Biochemist: The target is a DUF3303 domain-containing protein from unclassified Acidimicrobiaceae.

Target sequence: MIFHVYHYHNELTCPINDTDLFLSSFGSVVDSLEANNITVMGAWIDGPGHKSFYIIDADSADDIHNGLHPIIARGTAVITPVADLQKRSKEVAEGQ

Starting antibody Fv: VH: EVQLVESGGGLVQPGGSLRLSCAASGFTFSDYDMNWVRQAPGKGLEWVGQIRRKAKNYTTHYAESVKGRFTISRDDSKNSLYLQMNSLKTEDTAVYYCARLDSGGYYEQYWGQGTTVTVSS VL: DIVMTQTPLSLSVTPGQPASISCKSSQSSDLDYVPYFFNWVLQKPGQSPQRLIYEASNRASGVPDRFSGSGSGTDFTLKISRVEAEDVGVYYCMQEMSGITFGQGTKLEIK

Co-folded model of the target and the binder:
């Protein structure tokens, strides 16, 4: 199942000026997700906004929890099932 | 219109082999994971296994009851799903469904009509 | 493998009366996105299965609003507010978070 992961934190907890913390948290989360049987389709940051965004394909709720471990304690994650828009559009057109 | 049509069912002796096929139409087959689900006579549904779509590199997963005996494959150029069944047992007697069980509510589920496999001496 | 346990296994209902089916997952984790992997499927007599509920609580296309799903963690429920003759069949809960597994099925009959 494909999920959008929206993660946010604030200026008090931001690792932007701590290279070691950044690399062990946001810098390692893609590798952590992939180590937990998750395909990472994309990963993006909005540094000034204290936000990060991920599109992942995951087969297990436990895999998501374990994969996000590097950042789960660094802020809040909102996890929402999503669809590929072009794939969904083909499905709708074929149903016509 | 989406269609899934299974074929290749029949009578086979214990220890024998059988290959099932599923012809898909009405959707972009390479974009979807495909599943085999079986139903023994008078019993409930049992998932047999899955082959992932092209974007997931065609990886396969199996129920423990069939692991090592059954092999799922697909040919996206022919819109076809296959189930190779080896070392068949009497408990493998069932109607076998080809199914698109893709996740969430964004995509409809589709099931074939099933093909019957009977494993009997 | 995740085991899905349904209760009851058989249900006989007078038309117009409510029905309720429970499903328990052997999944030990109570994560808020677990329900996204949970479905209900109906097999009507002589037909292939069809999805009723996805993501624990959302009705599939064409499913009447008398059907409702709920649940979180390990406990999930399908409710039919007023059973009709067309609702006869076998109801399965289905998980898709680690492989796919079905519950044993609940046979709904009209009394």
């Amino acid at each position: 199942m494909i999920f959008h992961v929206y993660h946010y934190h604030n200026e008090l907890t931001c690792p932007i000026n701590d290279t070691d913390l950044f690399l062990s948290s946001f810098g390692s989360v893609v590798d952590s997700l992939e180590a937990n049987n998750i395909t990472v389709m994309g990963a993006w940051i909005d540094g000034p906004g204290h936000k990060s965004f991920y599109i992942i394909d995951a087969d297990s709720a436990d895999d998501i929890h374990n994969g996000l471990h590097p950042i789960i304690a660094r802020g809040t994650a909102v996890i929402t099932p999503v669809a590929d828009l072009q794939k969904r559009s083909k499905e709708v057109a074929e149903g016509q | 219109e989406v269609q899934l049509v299974e074929s290749g069912g029949g009578l086979v002796q214990p220890g024998g082999s059988l290959r099932l096929s599923c012809a898909a139409s009405g959707f972009t087959f390479s974009d979807y994971d495909m599943n085999w689900v079986r139903q023994a006579p008078g019993k409930g549904l049992e998932w047999v296994g899955q082959i992932r779509r092209k974007a997931k590199n065609y990886t396969t997963h199996y129920a423990e009851s069939v692991k090592g005996r059954f092999t799922i494959s697909r040919d996206d150029s022919k819109n076809s799903l296959y189930l190779q069944m080896n070392s068949l047992k009497t408990e493998d007697t069932a109607v076998y469904y080809c199914a698109r069980l893709d996740s969430g509510g964004y995509y409809e589920q589709y099931w074939g009509q099933g093909t019957t496999v009977t494993v009997s001496s | 493998d995740i085991v899905m346990t349904q209760t009851p296994l058989s249900l006989s209902v007078t038309p117009g009366q409510p029905a309720s089916i429970s499903c328990k997952s052997s999944q030990s984790s109570d994560l808020d996105y677990v329900p996204y992997f949970f479905n209900w499927v109906l097999q009507k007599p002589g037909q292939s299965p069809q999805r009723l509920i996805y993501e624990a609580s959302n009705r599939a296309s064409g499913v009447p609003d008398r059907f409702s799903g709920s649940g979180s963690g390990t406990d999930f429920t399908l409710k039919i507010s007023r059973v009709e003759a067309e609702d006869v069949g076998v109801y399965y809960c289905m998980q898709e978070m680690s492989g796919i597994t079905f519950g044993q099925g609940t046979k709904l009959e009209i009394k």

Every structure and binding outcome discussed here comes from computation, not experiment.

Numbering each chain sequentially, what does light M to G at position 97 do?

Structural biologist: It ranks better and becomes the parent. Light M97 makes a backbone hydrogen bond with target S60, whereas glycine only grazes D59 and S60. Light Y36 gains a hydrogen bond to the target's I79 backbone, but other polar contacts disappear, so the contacts offer no simple explanation.

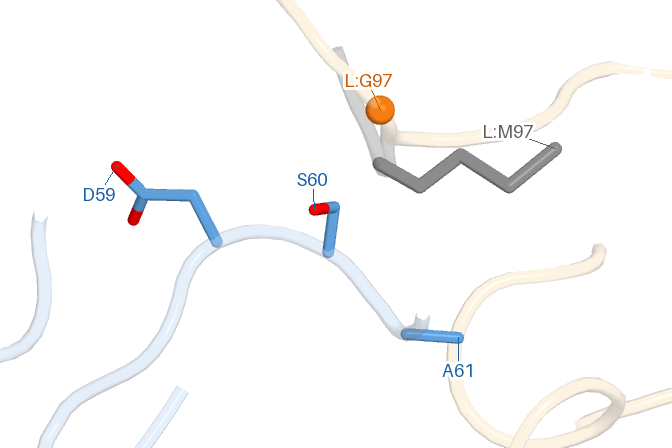
Light M to G at position 97, with the old residue gray, the new one orange, and target D59, S60 and A61 blue. Here and below, any dashes link polar atoms that lie close in one sampled model; the discussion ignores those that don't recur across predictions.

Biochemist: What about heavy Q to H at position 109 with light L to Y at position 31?

Structural biologist: The pair is predicted to be beneficial, and both carry forward. Light L31 rests against target H65, and the broader tyrosine also reaches A61. Heavy 109 has no consistent target contact either way, so tyrosine is the likelier contributor, though neither substitution is isolated.

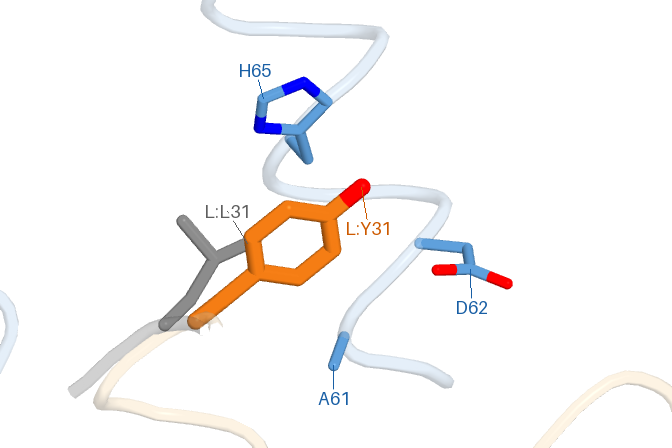
Light L to Y at position 31, beside target A61, D62 and H65.

Biochemist: And heavy G to L at position 104 with light E to A at position 96?

Structural biologist: That ranks far worse, so the parent stays. Heavy G104 originally brushes target M1, and light E96 brushes target D59 and S60. The variant cannot be placed reliably on the target. Leucine might crowd the loop, but either substitution could be responsible.

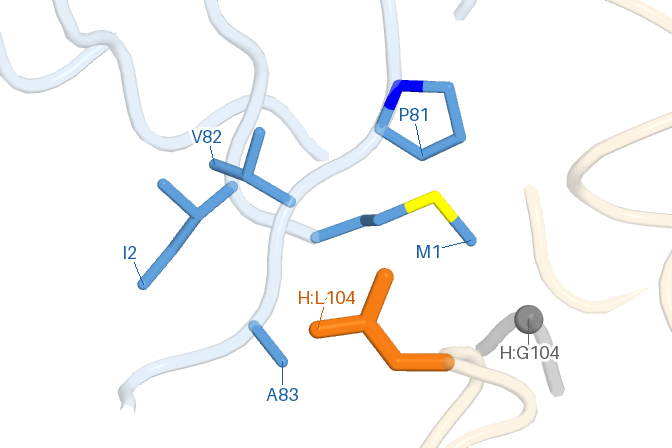
Heavy G to L at position 104, near target M1, I2 and P81 through A83.

Biochemist: How does light Y to V at position 36 fare?

Structural biologist: It is inferior by the score and is dropped. Valine still touches target M1, F3 and P81, but loses tyrosine's hydrogen bond to the I79 backbone. The cost could reflect that bond, the missing ring, or both.

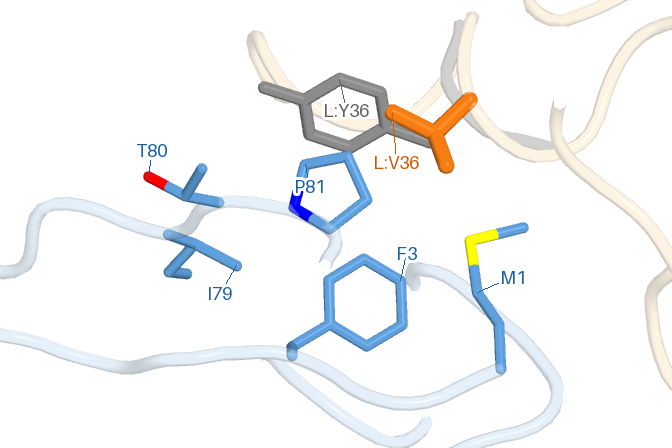
Light Y to V at position 36, with target M1, F3, I79 and P81.

Biochemist: What happens with heavy Y to L at position 107 and light Y to P at position 36?

Structural biologist: The variant is far less likely to bind, by the model, and has no dependable predicted arrangement. In the parent, heavy Y107 lies against target A83, K87 and R88, while light Y36 covers target M1, F3 and P81. Removing both rings plausibly undermines two patches at once.

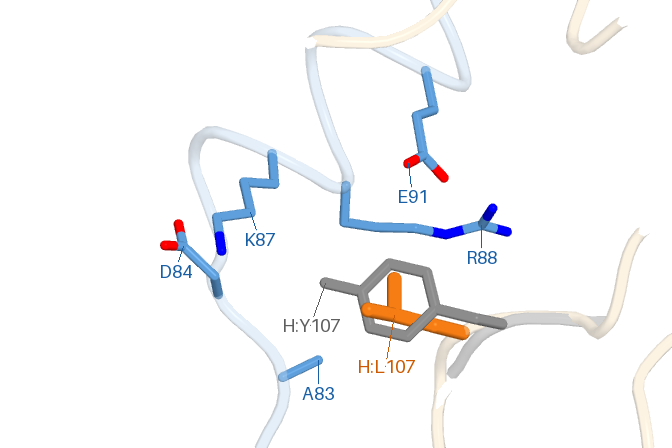
Heavy Y to L at position 107, with target A83, K87, R88 and E91.

Biochemist: Next, heavy S to G at position 103 with light G to E at position 97?

Structural biologist: This step is computed to be favorable and gives the new parent. Where glycine offers little, light E97 meets target S60 and hydrogen bonds to the A61 backbone. Glutamate may suit this spot because helix starts expose backbone amides. Light Y31 also gains a hydrogen bond to target D62 as light Q27 loses one, and heavy 103 largely releases target M1. The credit cannot be divided between the substitutions.

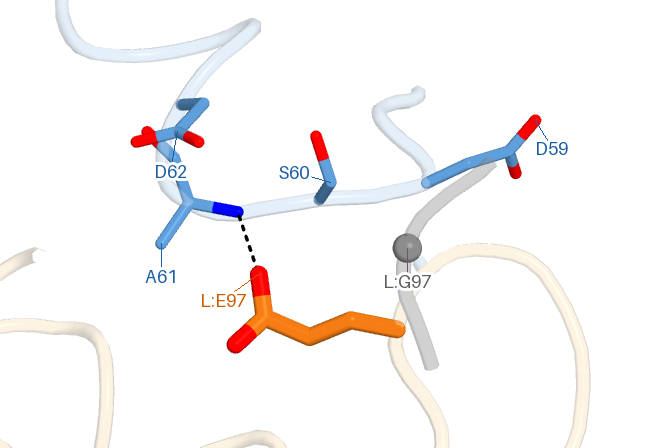
Light G to E at position 97, beside target D59 through D62.

Biochemist: What of heavy K to L at position 56 with heavy G to S at position 103?

Structural biologist: It ranks worse, and neither is kept. Serine restores contact with target M1, but leucine cannot replace lysine's salt bridge to target D57. That acidic patch probably prefers a positive partner, although the serine may also matter.

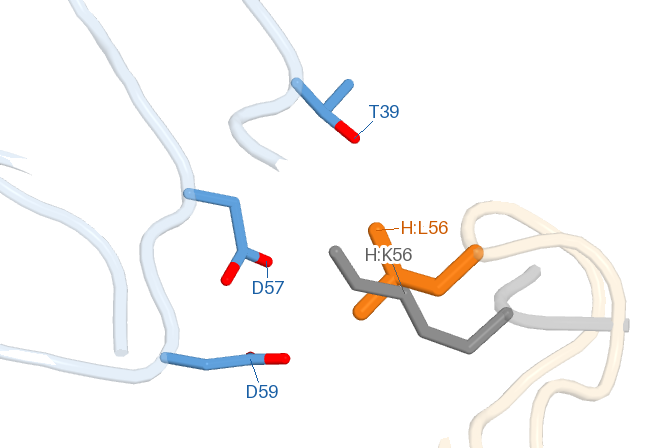
Heavy K to L at position 56, near target T39, D57 and D59.

Biochemist: And heavy Y to D at position 107 with light Y to I at position 33?

Structural biologist: Together they are predicted to be deleterious. Aspartate gives up the ring's packing against target A83, K87, R88 and E91, and puts negative charge near E91. Isoleucine retains target A61, I64 and I79 but loses H65. Salt bridges elsewhere also disappear, so several causes are plausible.

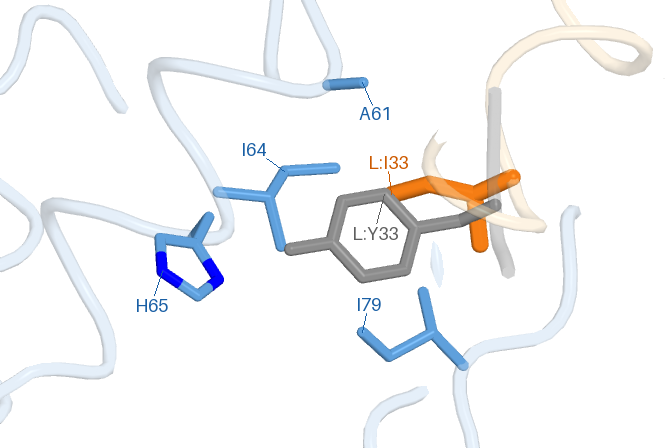
Light Y to I at position 33, among target A61, I64, H65 and I79.

Biochemist: How about heavy Y to T at position 32 with light Y to S at position 33?

Structural biologist: That is far inferior by the score. Heavy Y32 leans on target K87 and hydrogen bonds to E91, while threonine scarcely reaches K87. Light S33 only skims target A61 and I64, losing H65 and I79. Both replacements seem too short to cover these helical surfaces.

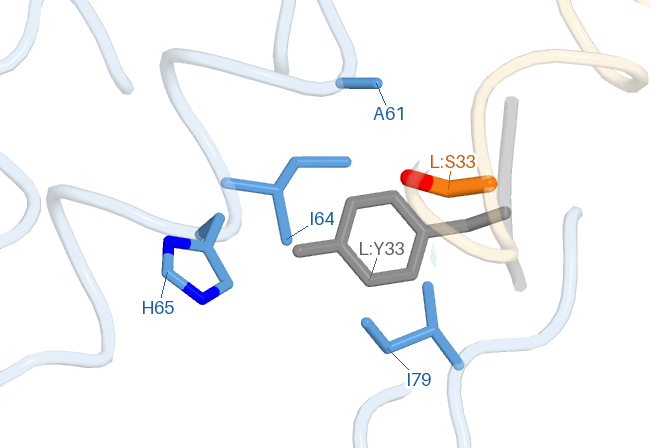
Light Y to S at position 33, with target A61, I64, H65 and I79.

Biochemist: What follows from light Y to F at position 33 and light E to F at position 97?

Structural biologist: The pair ranks far worse than the parent. Light F33 keeps hydrophobic contacts but loses the hydrogen bond to the target's H65 backbone. Light F97 spreads across target M1, F3 and A58 through A61, without glutamate's hydrogen bond. Broader packing apparently fails to compensate for lost polar contacts.

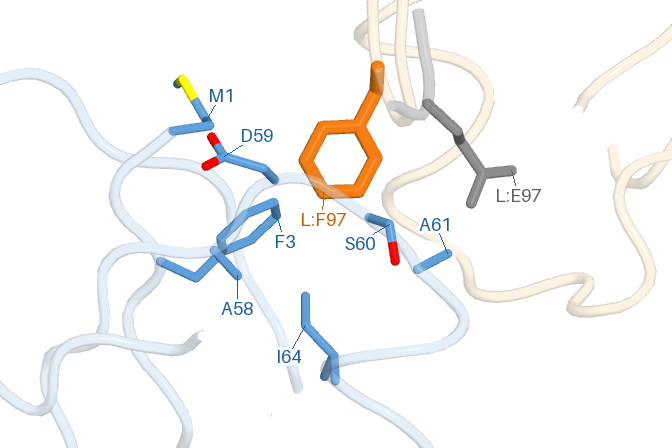
Light E to F at position 97, near target M1, F3 and A58 through A61.

Biochemist: And light Y to F at position 33 with light E to Y at position 97?

Structural biologist: It is computed to be strongly unfavorable. Light Y97 hydrogen bonds to target D62 and, through its backbone, A61. However, light F33 again loses target H65, light Y36 loses its bond to target I79, and heavy K56 loses its bridge to target D57.

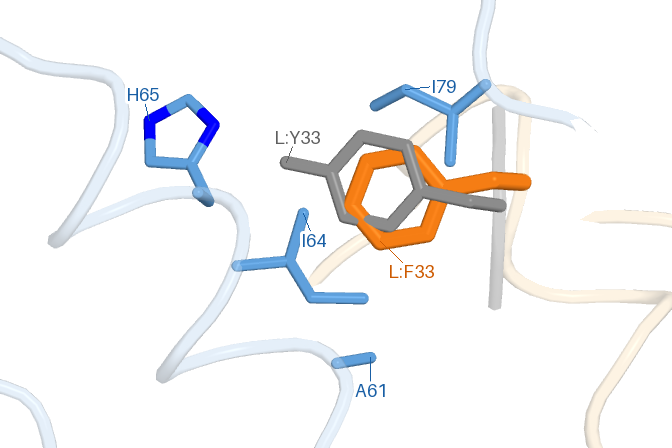
Light Y to F at position 33, beside target A61, I64, H65 and I79.

Biochemist: What about heavy R to K at position 53 with light Y to F at position 31?

Structural biologist: This variant is less likely to bind, by the model. Lysine loses arginine's salt bridge to target D57 while remaining near the target's positive K87. Phenylalanine preserves packing with target A61, D62 and H65 but lacks the hydroxyl to bond with D62. Each conservative substitution thus removes a polar contact.

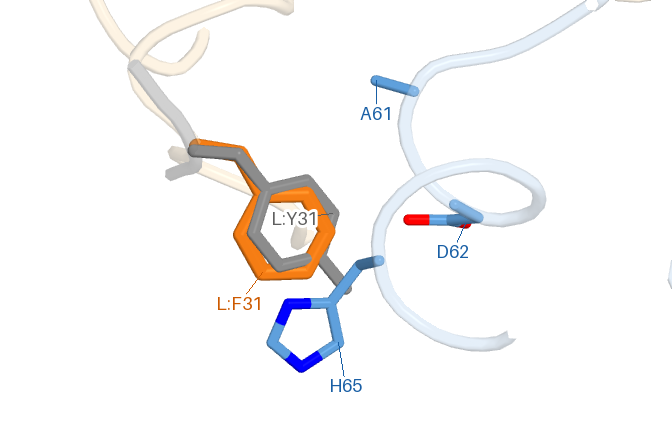
Light Y to F at position 31, with target A61, D62 and H65.

Biochemist: How does light Y to F at position 33 do with light E to L at position 97?

Structural biologist: It is predicted to be strongly deleterious. Leucine makes only a backbone hydrogen bond with target A61, giving up S60, and phenylalanine again loses target H65. Because light F33 always accompanies a substitution at light 97, its own cost remains unknown.

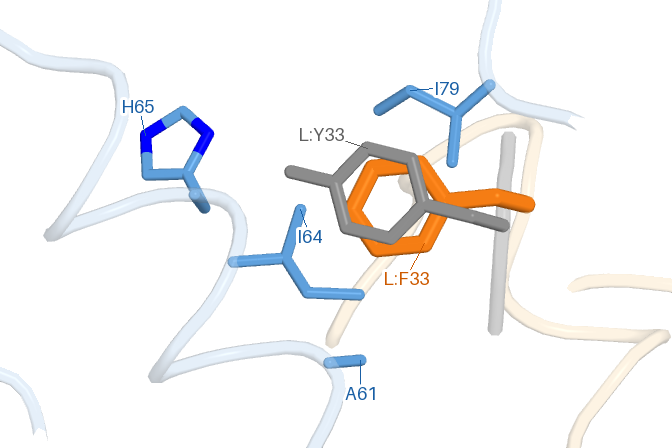
Light Y to F at position 33, among target A61, I64, H65 and I79.

Biochemist: And light Y to F at position 36 with light S to R at position 98?

Structural biologist: This step is predicted to be neutral, so the parent stays. Phenylalanine contacts target F3, I79 and P81 without the I79 hydrogen bond. Arginine keeps serine's backbone bond to target D59, adding a hydrogen bond to S60 and a salt bridge to D63. Either the tyrosine hydroxyl is dispensable or arginine offsets its loss.

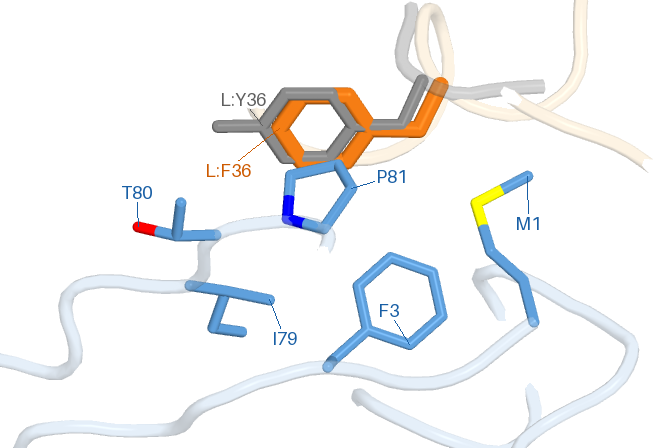
Light Y to F at position 36, near target M1, F3, I79 and P81.

Biochemist: What about light Y to F at position 36 with light E to F at position 97?

Structural biologist: It ranks far worse. Light F36 retains target F3 and P81 but loses the I79 bond. Light F97 trades target S60 for packing against A61 and D62, with a backbone bond to A61. Comparison with the previous step points toward the glutamate's replacement, although light R98 is also absent here.

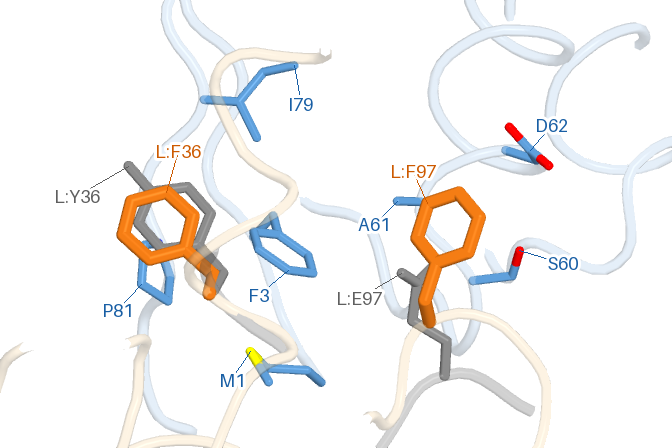
Light Y to F at position 36 and E to F at position 97, with target F3, S60, A61, D62, I79 and P81.

Biochemist: Which design ranks best overall?

Structural biologist: The parent from step six, with heavy G103 and H109 and light Y31 and E97. It ranks far better than the start, with moderate confidence in its predicted interface.

Its sequence: VH: EVQLVESGGGLVQPGGSLRLSCAASGFTFSDYDMNWVRQAPGKGLEWVGQIRRKAKNYTTHYAESVKGRFTISRDDSKNSLYLQMNSLKTEDTAVYYCARLDGGGYYEHYWGQGTTVTVSS VL: DIVMTQTPLSLSVTPGQPASISCKSSQSSDYDYVPYFFNWVLQKPGQSPQRLIYEASNRASGVPDRFSGSGSGTDFTLKISRVEAEDVGVYYCMQEESGITFGQGTKLEIK

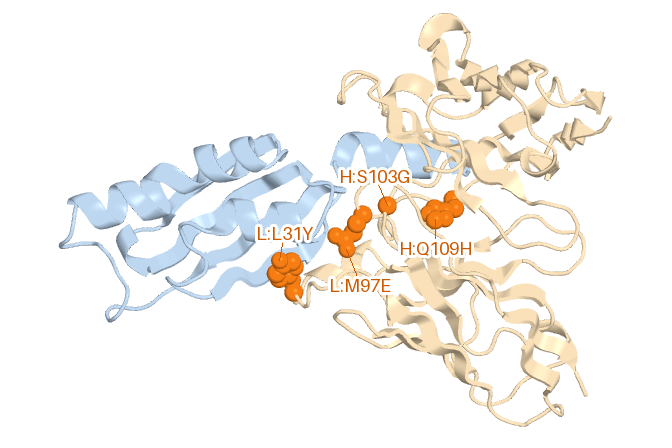
The whole final complex, with the target pale blue, the binder pale orange, and side chains differing from the start as orange spheres.

Biochemist: So what does this target want from a binder?

Structural biologist: The predictions favor aromatic packing supported by polar contacts. On the light chain, that means Y31 against target D62 and H65, Y33 against target A61, I64, H65 and I79, and rings at 36 and 37 around target F3. Light 97 appears best as glutamate, beside target S60 and A61.

On the heavy chain, they favor Y32, Y106 and Y107 along the target's V82 to E91 stretch. Positive heavy R52, R53 and K56 face target D57 and D59, while heavy D31, D102 and R100 pair with target K90, K87 and E91, respectively.

They disfavor shrinking the interface tyrosines, removing partners for target D57, putting an acid near target E91, and placing bulky hydrophobic or aromatic residues at light 97. Most substitutions come in pairs, and some contact positions never vary, so these individual preferences remain inferences.